# Stepwise changes to a nanobody directed at a YcfA-like protein

The target is a YcfA-like protein from Actinomycetota: MSPALADLPLRKVVDALKKAGFAHVRTKGSHAVFQNADGRIVVVPQHPTVKRGTLASILRQAGLTPAEFLLLLR

The binder is a nanobody (VHH) with this starting sequence: EVQLVESGGRLVRTGGSLRLSCAASGFTSDIRVMGWFRQAPGKEREVVAAISLRFGVTTHASFVKGRFTISRDNAKNTVYLQMNSLKPEDTAVYYCAAETRQTRSFFFEFDYWGQGTQVTVSS

The two are predicted to dock like this:
């Protein structure tokens, strides 16, 4: 049985991105921009809670599978 | 597309140790996570441990924490499960599983499974 992704606090999403090798490189308005060593860009809206649909977009941008992300949250 | 072959399951005595191996072949560059699951007679299949192949981050089920360790050999796309301090309760078929970058579910879901290897722990 696999758990579904739920809404998450922004800090947990950012921590997982950092564990995946993404660093905050700049902020454009209400969005934080992260980049990893391969040059991949992830744009994160700075809301206290990251909704499920936004989380799906972040994972796609980051090139993270759901299982990878769940491991990084732990 | 991806094939997984487990090995190393056998009969051991309580307190013994065993190392399981899972060799991945085929389109292995698509593999993101590998894991070990087990299923004992009359029980549901349960996750034992998992590892991110890109990040090296691991998790272990609480019922094996401190006794089992998942690891990997990057050069061979092989993951291992080192099982120490084995108990009769660890008796099960152990399965290797892999999640690929093509997985589209937002569940913790594995696309490929091995055939399983039997581990039997006698008292």
């Amino acid at each position: 049985m696999s758990p579904a992704l739920a809404d998450l606090p922004l800090r947990k999403v950012v921590d997982a991105l950092k564990k995946a090798g993404f660093a905050h490189v700049r902020t454009k308005g209400s969005h934080a921009v992260f980049q990893n060593a391969d040059g991949r860009i992830v744009v994160v809206p700075q809301h206290p809670t990251v909704k499920r649909g936004t989380l799906a977009s972040i994972l796609r941008q980051a090139g993270l599978t759901p299982a990878e992300f769940l491991l990084l949250l732990r | 597309e991806v094939q997984l072959v487990e090995s190393g399951g056998r009969l051991v005595r309580t307190g013994g140790s065993l190392r399981l191996s899972c060799a991945a072949s085929g389109f292995t560059s698509d593999i993101r996570v590998m894991g070990w699951f087990r299923q004992a007679p009359g029980k549901e299949r349960e996750v034992v441990a998992a590892i991110s192949l890109r990040f090296g981050v691991t998790t272990h089920a609480s019922f094996v924490k401190g006794r089992f360790t998942i690891s990997r050999d990057n050069a061979k796309n092989t993951v291992y499960l080192q099982m120490n301090s084995l108990k009769p309760e660890d008796t099960a078929v152990y399965y290797c599983a892999a999640e690929t970058r093509q997985t589209r579910s937002f569940f913790f879901e594995f696309d490929y499974w091995g055939q399983g290897t039997q581990v039997t722990v006698s008292s």

The site includes helical target residues Lys19, Ala20, Pro66 to Glu68 and Leu70 to Leu72, along with loop residues Met1 to Ala4 and Gly63 to Thr65. Numbering is sequential along each chain and follows no antibody scheme.

Structures and outcomes alike are computed: each verdict comes from scoring a predicted interface, with no assay behind it. Each step modifies the working design, the best so far, and is compared with it. The starting nanobody has no reliably predicted position on the target.

## Step 1: I51V

With I51V in CDR2, predicted affinity is essentially unchanged. Valine keeps the branched, nonpolar character of isoleucine with one carbon fewer. Neither version is placed confidently enough to compare contacts, and the working design keeps Ile51.

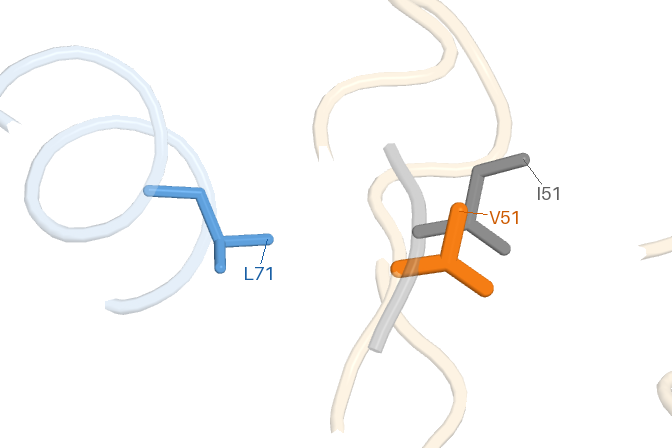
The I51V change near target Leu71, with the old side chain in gray, the new one in orange and the target in blue. These views use one predicted model apiece and draw its polar contacts as dashes; the description keeps to bonds found in a majority of the models.

## Step 2: R54Y/E99S

The pair R54Y/E99S, in CDR2 and CDR3, scores below the working design and is dropped. It removes a positive and a negative charge from the binder, but without a dependable model of either complex, the decline cannot be traced to a contact or to either change.

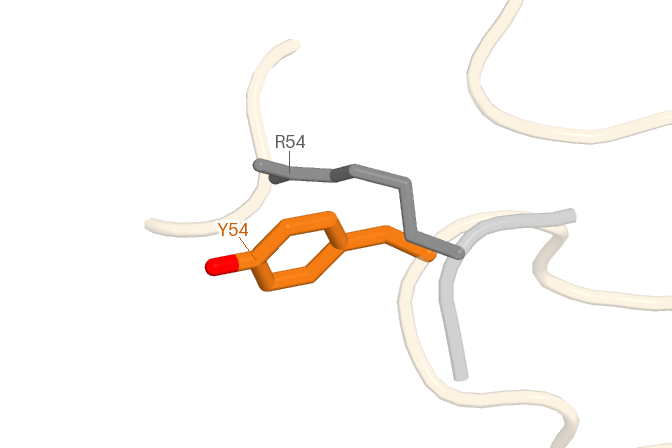
The R54Y change, with the old binder laid onto the new pose and no target residue near enough to draw.

## Step 3: F55L

Predicted affinity falls with F55L in CDR2. Leucine is still hydrophobic, so the size or flat ring of phenylalanine may matter, although both complexes are too uncertain to show how. The binder retains Phe55.

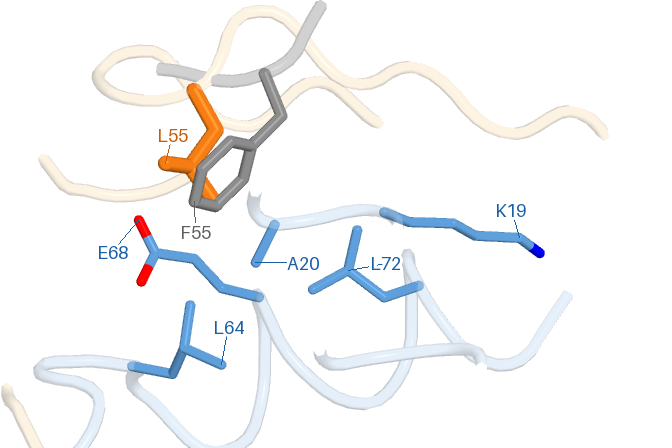
The F55L change with target Lys19, Ala20, Leu64, Glu68 and Leu72.

## Step 4: T59G

Predicted affinity rises with T59G in CDR2, and the change is carried forward. The nanobody now takes a confident position, with its Gly59 just grazing target Leu71 and Arg74. Such light contact is unlikely to explain the gain. Removing the threonine side chain may instead clear an obstruction or let the backbone adjust.

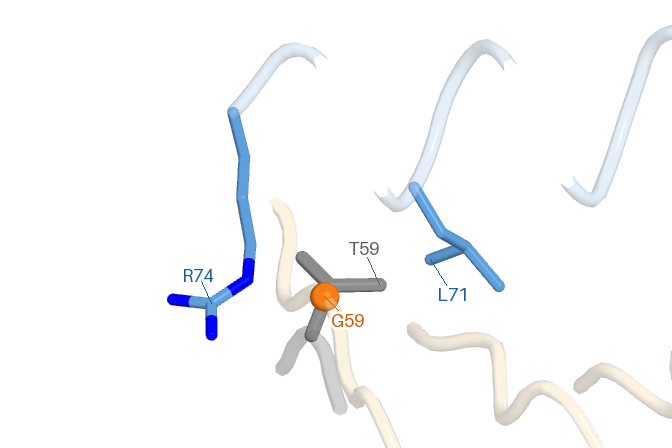
The T59G change beside target Leu71 and Arg74.

## Step 5: S52D/F106L

S52D/F106L, in CDR2 and CDR3, scores far below the working design and is discarded. Beforehand, binder Ser52 brushes target Glu68 and Leu71, while binder Phe106 rests on target Leu5 and Ala56. Afterwards, no reliable complex is predicted. Aspartate could be repelled by the target's Glu68, and leucine could lose the ring's packing, but the step does not separate these effects.

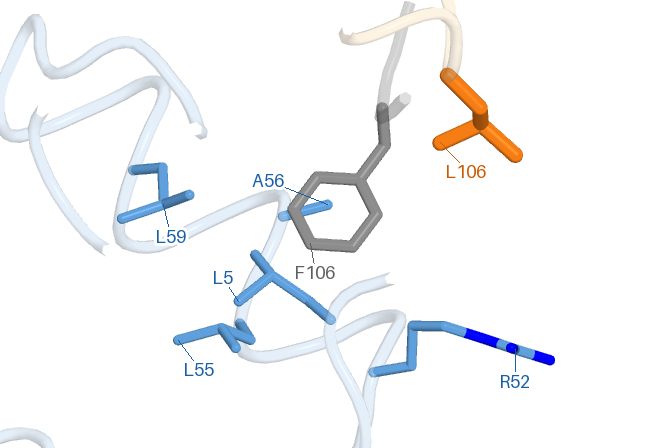
The F106L change, with the variant laid onto the earlier pose, near target Leu5, Arg52, Leu55, Ala56 and Leu59.

## Step 6: V33K

With V33K in CDR1, predicted affinity is much lower. Binder Val33 sits against target Ala67, Glu68 and Leu71, whereas the lysine variant cannot be placed with confidence. Despite the nearby glutamate, a long, charged side chain probably fits poorly where a compact, nonpolar one meets the helix. Valine stays.

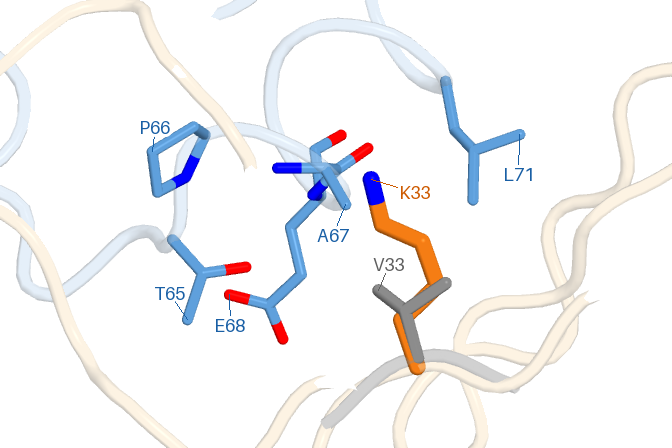
The V33K change, with the variant laid onto the earlier pose, near target Thr65 to Glu68 and Leu71.

## Step 7: F107P/F108W

The CDR3 pair F107P/F108W scores above the working design and replaces it. Binder Phe107 only skims target Pro66, whereas the new proline lies against target Ala4, Pro66 and Leu70. Binder Phe108 contacts target Pro3, Ala67 and Leu70, with a hydrogen bond from its own backbone to target Ser2. Tryptophan keeps that packing, reaches target Met1 and hydrogen-bonds to the backbone of target Ser2 and Pro3.

Proline may stiffen the loop, while the indole offers both a broader surface and a hydrogen-bond donor. Together they appear to outweigh the loss of a hydrogen bond from binder Glu99 to the backbone of target Ala67.

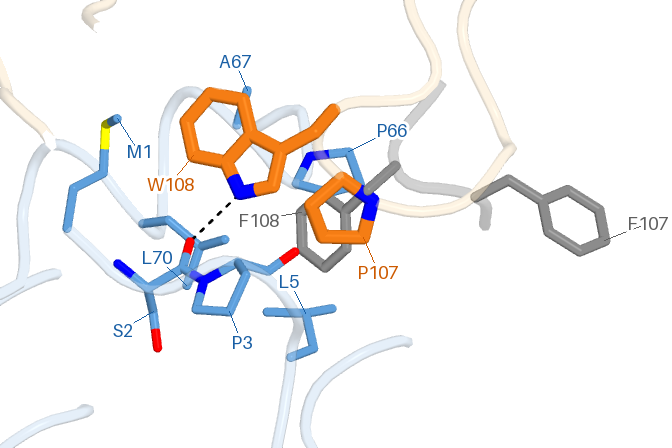
F107P/F108W, with the old binder laid onto the new pose, near target Met1, Ser2, Pro3, Pro66, Ala67 and Leu70.

## Step 8: E99L/W108N

Predicted affinity falls steeply with E99L/W108N in CDR3, and neither change is kept. Binder Leu99 still touches target Thr65 but cannot make the glutamate's hydrogen bond to it. Binder Asn108 holds no consistent contact in place of the tryptophan's. The binder's Pro107 also leaves target Pro66 and Leu70, and its Phe110 leaves target Ala67, suggesting that this whole stretch of the loop loosens.

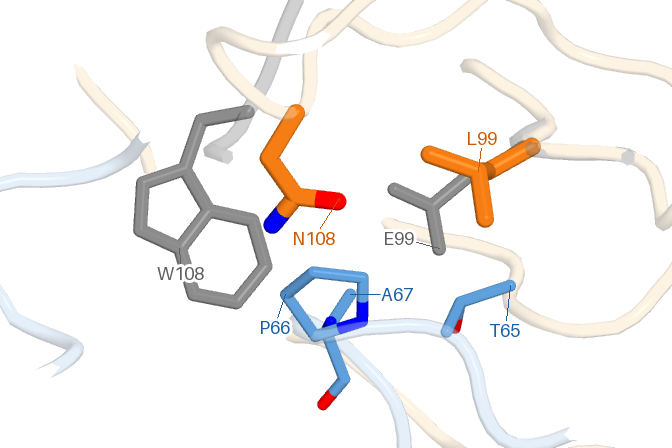
E99L/W108N, with the old binder laid onto the new pose, near target Thr65, Pro66 and Ala67.

## Step 9: S52H

S52H in CDR2 scores far below the working design. The serine's light contact with target Glu68 and Leu71 gives way to an uncertain complex. There may be too little room for an imidazole ring, so size as well as charge could have mattered in step 5. The binder keeps Ser52.

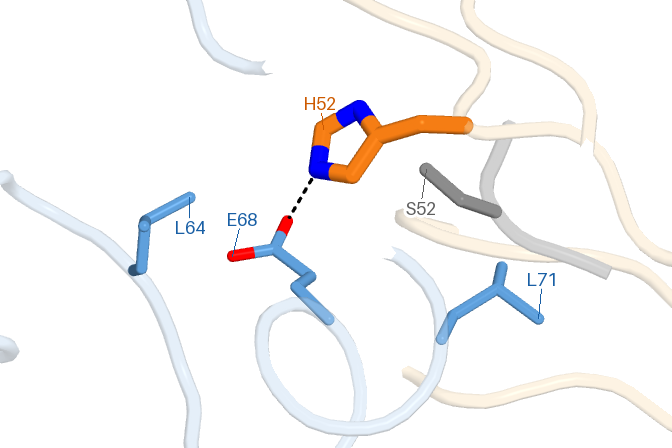
The S52H change with target Leu64, Glu68 and Leu71.

## Step 10: R101I/W108F

For R101I/W108F in CDR3, predicted affinity is lower, and the pair is set aside. Binder residue 101 only grazes target Thr65, as either arginine or isoleucine. Binder Phe108 still meets target Met1, Ala67 and Leu70, but lacks the tryptophan's packing on target Pro3 and its hydrogen bonds to the target backbone. Binder Phe110 also loses target Ala67. The contacts point to the missing indole, although R101I may contribute.

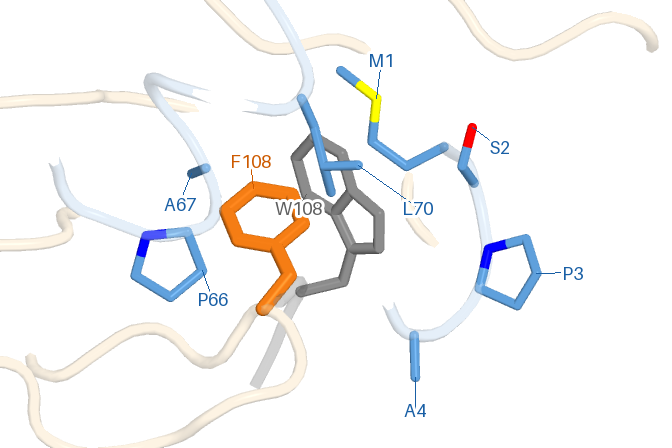
The W108F change among target Met1 to Ala4, Pro66, Ala67 and Leu70.

## Step 11: V57W/W108M

V57W/W108M, in CDR2 and CDR3, brings a large fall in predicted affinity and is rejected. Binder Val57 contacts target Leu71 and Leu72, and tryptophan extends this to target Ala20, Leu64 and Glu68. Binder Met108 retains target Pro3, Ala67 and Leu70 but loses target Met1 and the hydrogen bonds.

Elsewhere, binder Arg32 loses its packing and salt bridge with target Glu68 and its hydrogen bond to the backbone of target Gly63, perhaps displaced by the new bulk. Binder Glu99 and Phe106 gain contacts with target Ala67 and Ala56, respectively, but these evidently do not compensate.

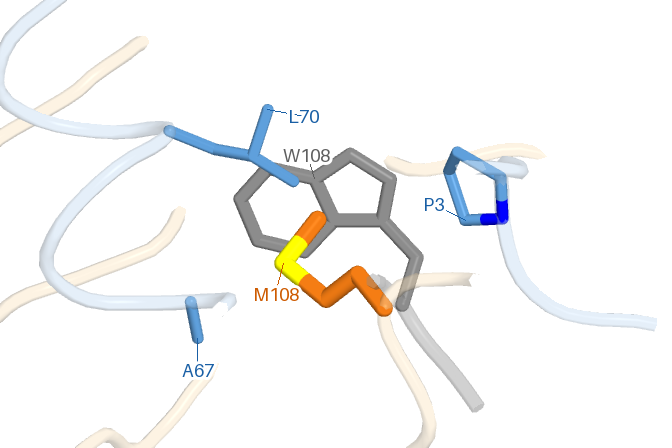
The W108M change, with the old binder laid onto the new pose, near target Pro3, Ala67 and Leu70.

## Step 12: S52V

Predicted affinity is far lower with S52V in CDR2, so serine again remains. Valine presses on target Glu68 and Leu71, which serine hardly reaches, and binder Pro107 gains target Pro3. However, binder Val33 loses target Ala67, and binder Trp108 loses target Leu70. As with aspartate and histidine, a side chain larger than serine may keep the nanobody from seating well on the helix.

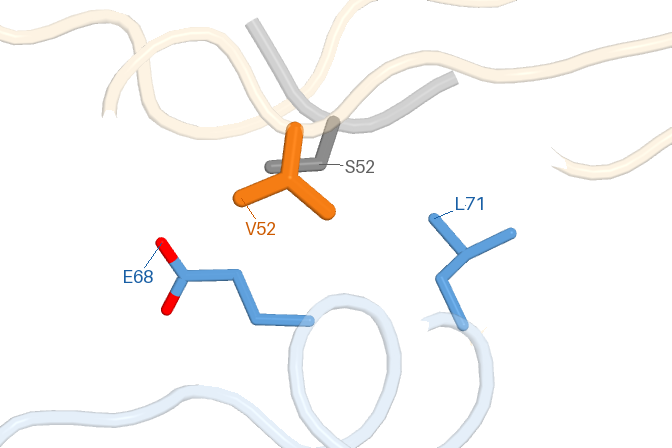
The S52V change beside target Glu68 and Leu71.

## Step 13: A50F/R101K

The combination A50F/R101K, in CDR2 and CDR3, scores far below the working design and is not retained. Binder Ala50 lies against target Leu71 and binder Arg101 skims target Thr65, but the variant has no dependable placement. Lysine preserves the charge at a marginal contact, so crowding by the phenyl ring is the likelier cause, though it is not tested alone.

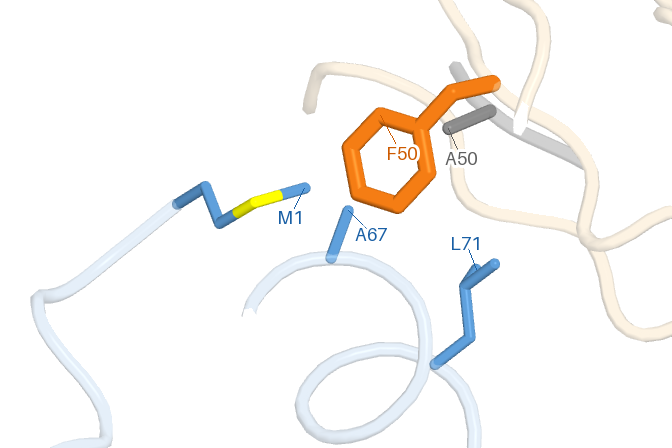
The A50F change with target Met1, Ala67 and Leu71.

## Step 14: V57A

With V57A in CDR2, predicted affinity is higher, and alanine enters the working design. Valine touches target Leu71 and Leu72, while alanine keeps only the former, so the contacts do not explain the gain. As with T59G, trimming a side chain may let CDR2 settle more easily against the helix.

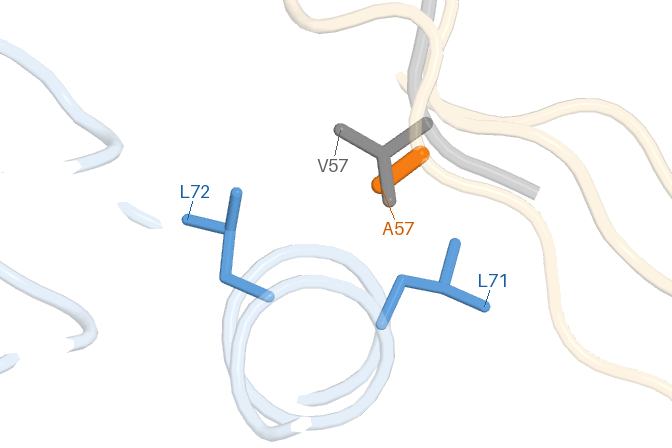
The V57A change beside target Leu71 and Leu72.

## Step 15: F55T/R101Y

Predicted affinity falls sharply with F55T/R101Y, in CDR2 and CDR3, leaving the working design as it is. Binder Phe55 covers target Ala20, Leu64 and Leu72, and binder Arg101 brushes target Thr65. The variant has no reliable pose. Small, polar threonine probably cannot cover that hydrophobic patch, a reading consistent with F55L, although the tyrosine may also play a part.

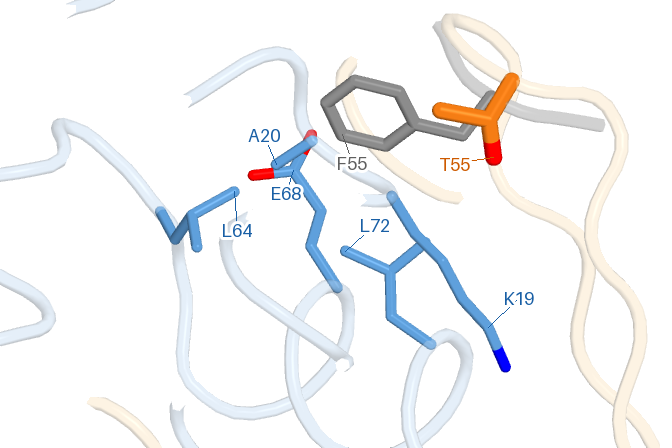
The F55T change, with the variant laid onto the earlier pose, near target Lys19, Ala20, Leu64, Glu68 and Leu72.

## Step 16: R101A/E109D

R101A/E109D in CDR3 scores above the working design, and both changes are adopted. Binder residue 101 still only grazes target Thr65, and binder residue 109 has no persistent target contact before or after. What differs is that binder Arg104 now rests on target Pro66. The benefit may therefore come indirectly through loop shape, and it cannot be assigned to either change.

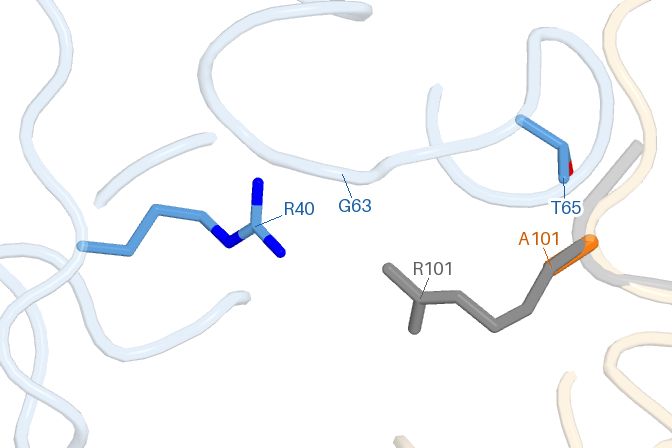
The R101A change with target Arg40, Gly63 and Thr65.

## Step 17: P107I/W108V

For P107I/W108V in CDR3, predicted affinity is much lower, and the pair is dropped. Binder Pro107 by now contacts target Pro3, Ala4, Pro66, Ala67 and Leu70, whereas isoleucine merely brushes the two target prolines. Binder Trp108 spans target Met1, Pro3, Ala67, Leu70 and Leu71 and hydrogen-bonds to the backbone of target Ser2. Valine reaches only target Pro66 and Ala67.

Binder Phe110 loses target Ala67, while binder Glu99 gains packing and a hydrogen bond there and binder Arg32 gains target Thr65. The branched replacements seem unable to bridge the target's N-terminus and helix.

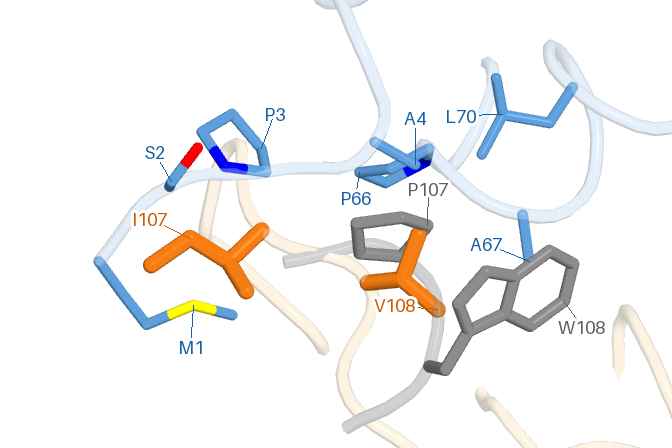
P107I/W108V among target Met1 to Ala4, Pro66, Ala67 and Leu70.

## The resulting design: V57A/T59G/R101A/F107P/F108W/E109D

The best design is the one reached in step 16, which scores far above the start and has a confidently predicted interface.

Its sequence is: EVQLVESGGRLVRTGGSLRLSCAASGFTSDIRVMGWFRQAPGKEREVVAAISLRFGATGHASFVKGRFTISRDNAKNTVYLQMNSLKPEDTAVYYCAAETAQTRSFPWDFDYWGQGTQVTVSS

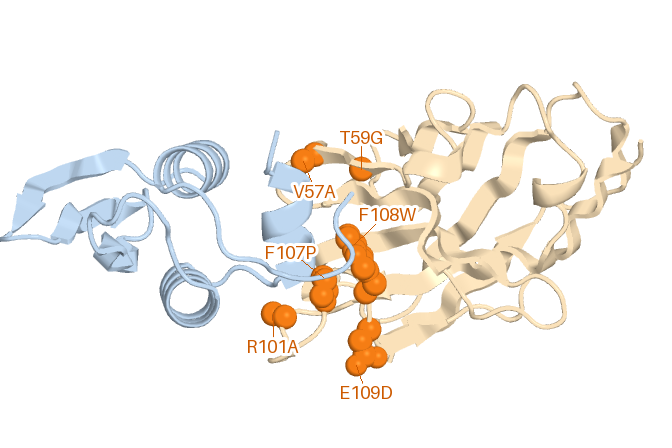
The whole final complex, with the target in pale blue, the binder in pale orange and side chains that differ from the start as orange spheres.

## What the target wants from a binder

The predictions favor a binder that covers two hydrophobic areas. In CDR3, Pro107 and Trp108 bridge the target's N-terminus and the helix face around target Ala67 and Leu70, flanked by binder Arg104 and Phe110. A compact ring followed by a large aromatic hydrogen-bond donor appears to suit this surface. Every replacement of the tryptophan scores lower, though each comes with a second change. In CDR2, an aromatic Phe55 is favored over the patch of target Ala20, Leu64 and Leu72.

Polar contacts complete the modelled interface. Binder Arg32 and Arg54 form salt bridges with target Glu68 and hydrogen bonds to the backbone of target Gly63, while binder Glu99 hydrogen-bonds to target Thr65. This argues for keeping these charged side chains, although none is changed in isolation. The binder's framework adds a nonpolar contact from Val47 to target Met1.

Around target Leu71, the predictions favor small binder residues: Val33, Ala50, Ser52, Ala57 and Gly59. They disfavor a long, charged side chain at binder position 33, added bulk at 52 and probably at 50 and 57, and the loss of the aromatic rings at 55 and 108. On this helix, a larger side chain can touch more of the target and still lower the predicted affinity.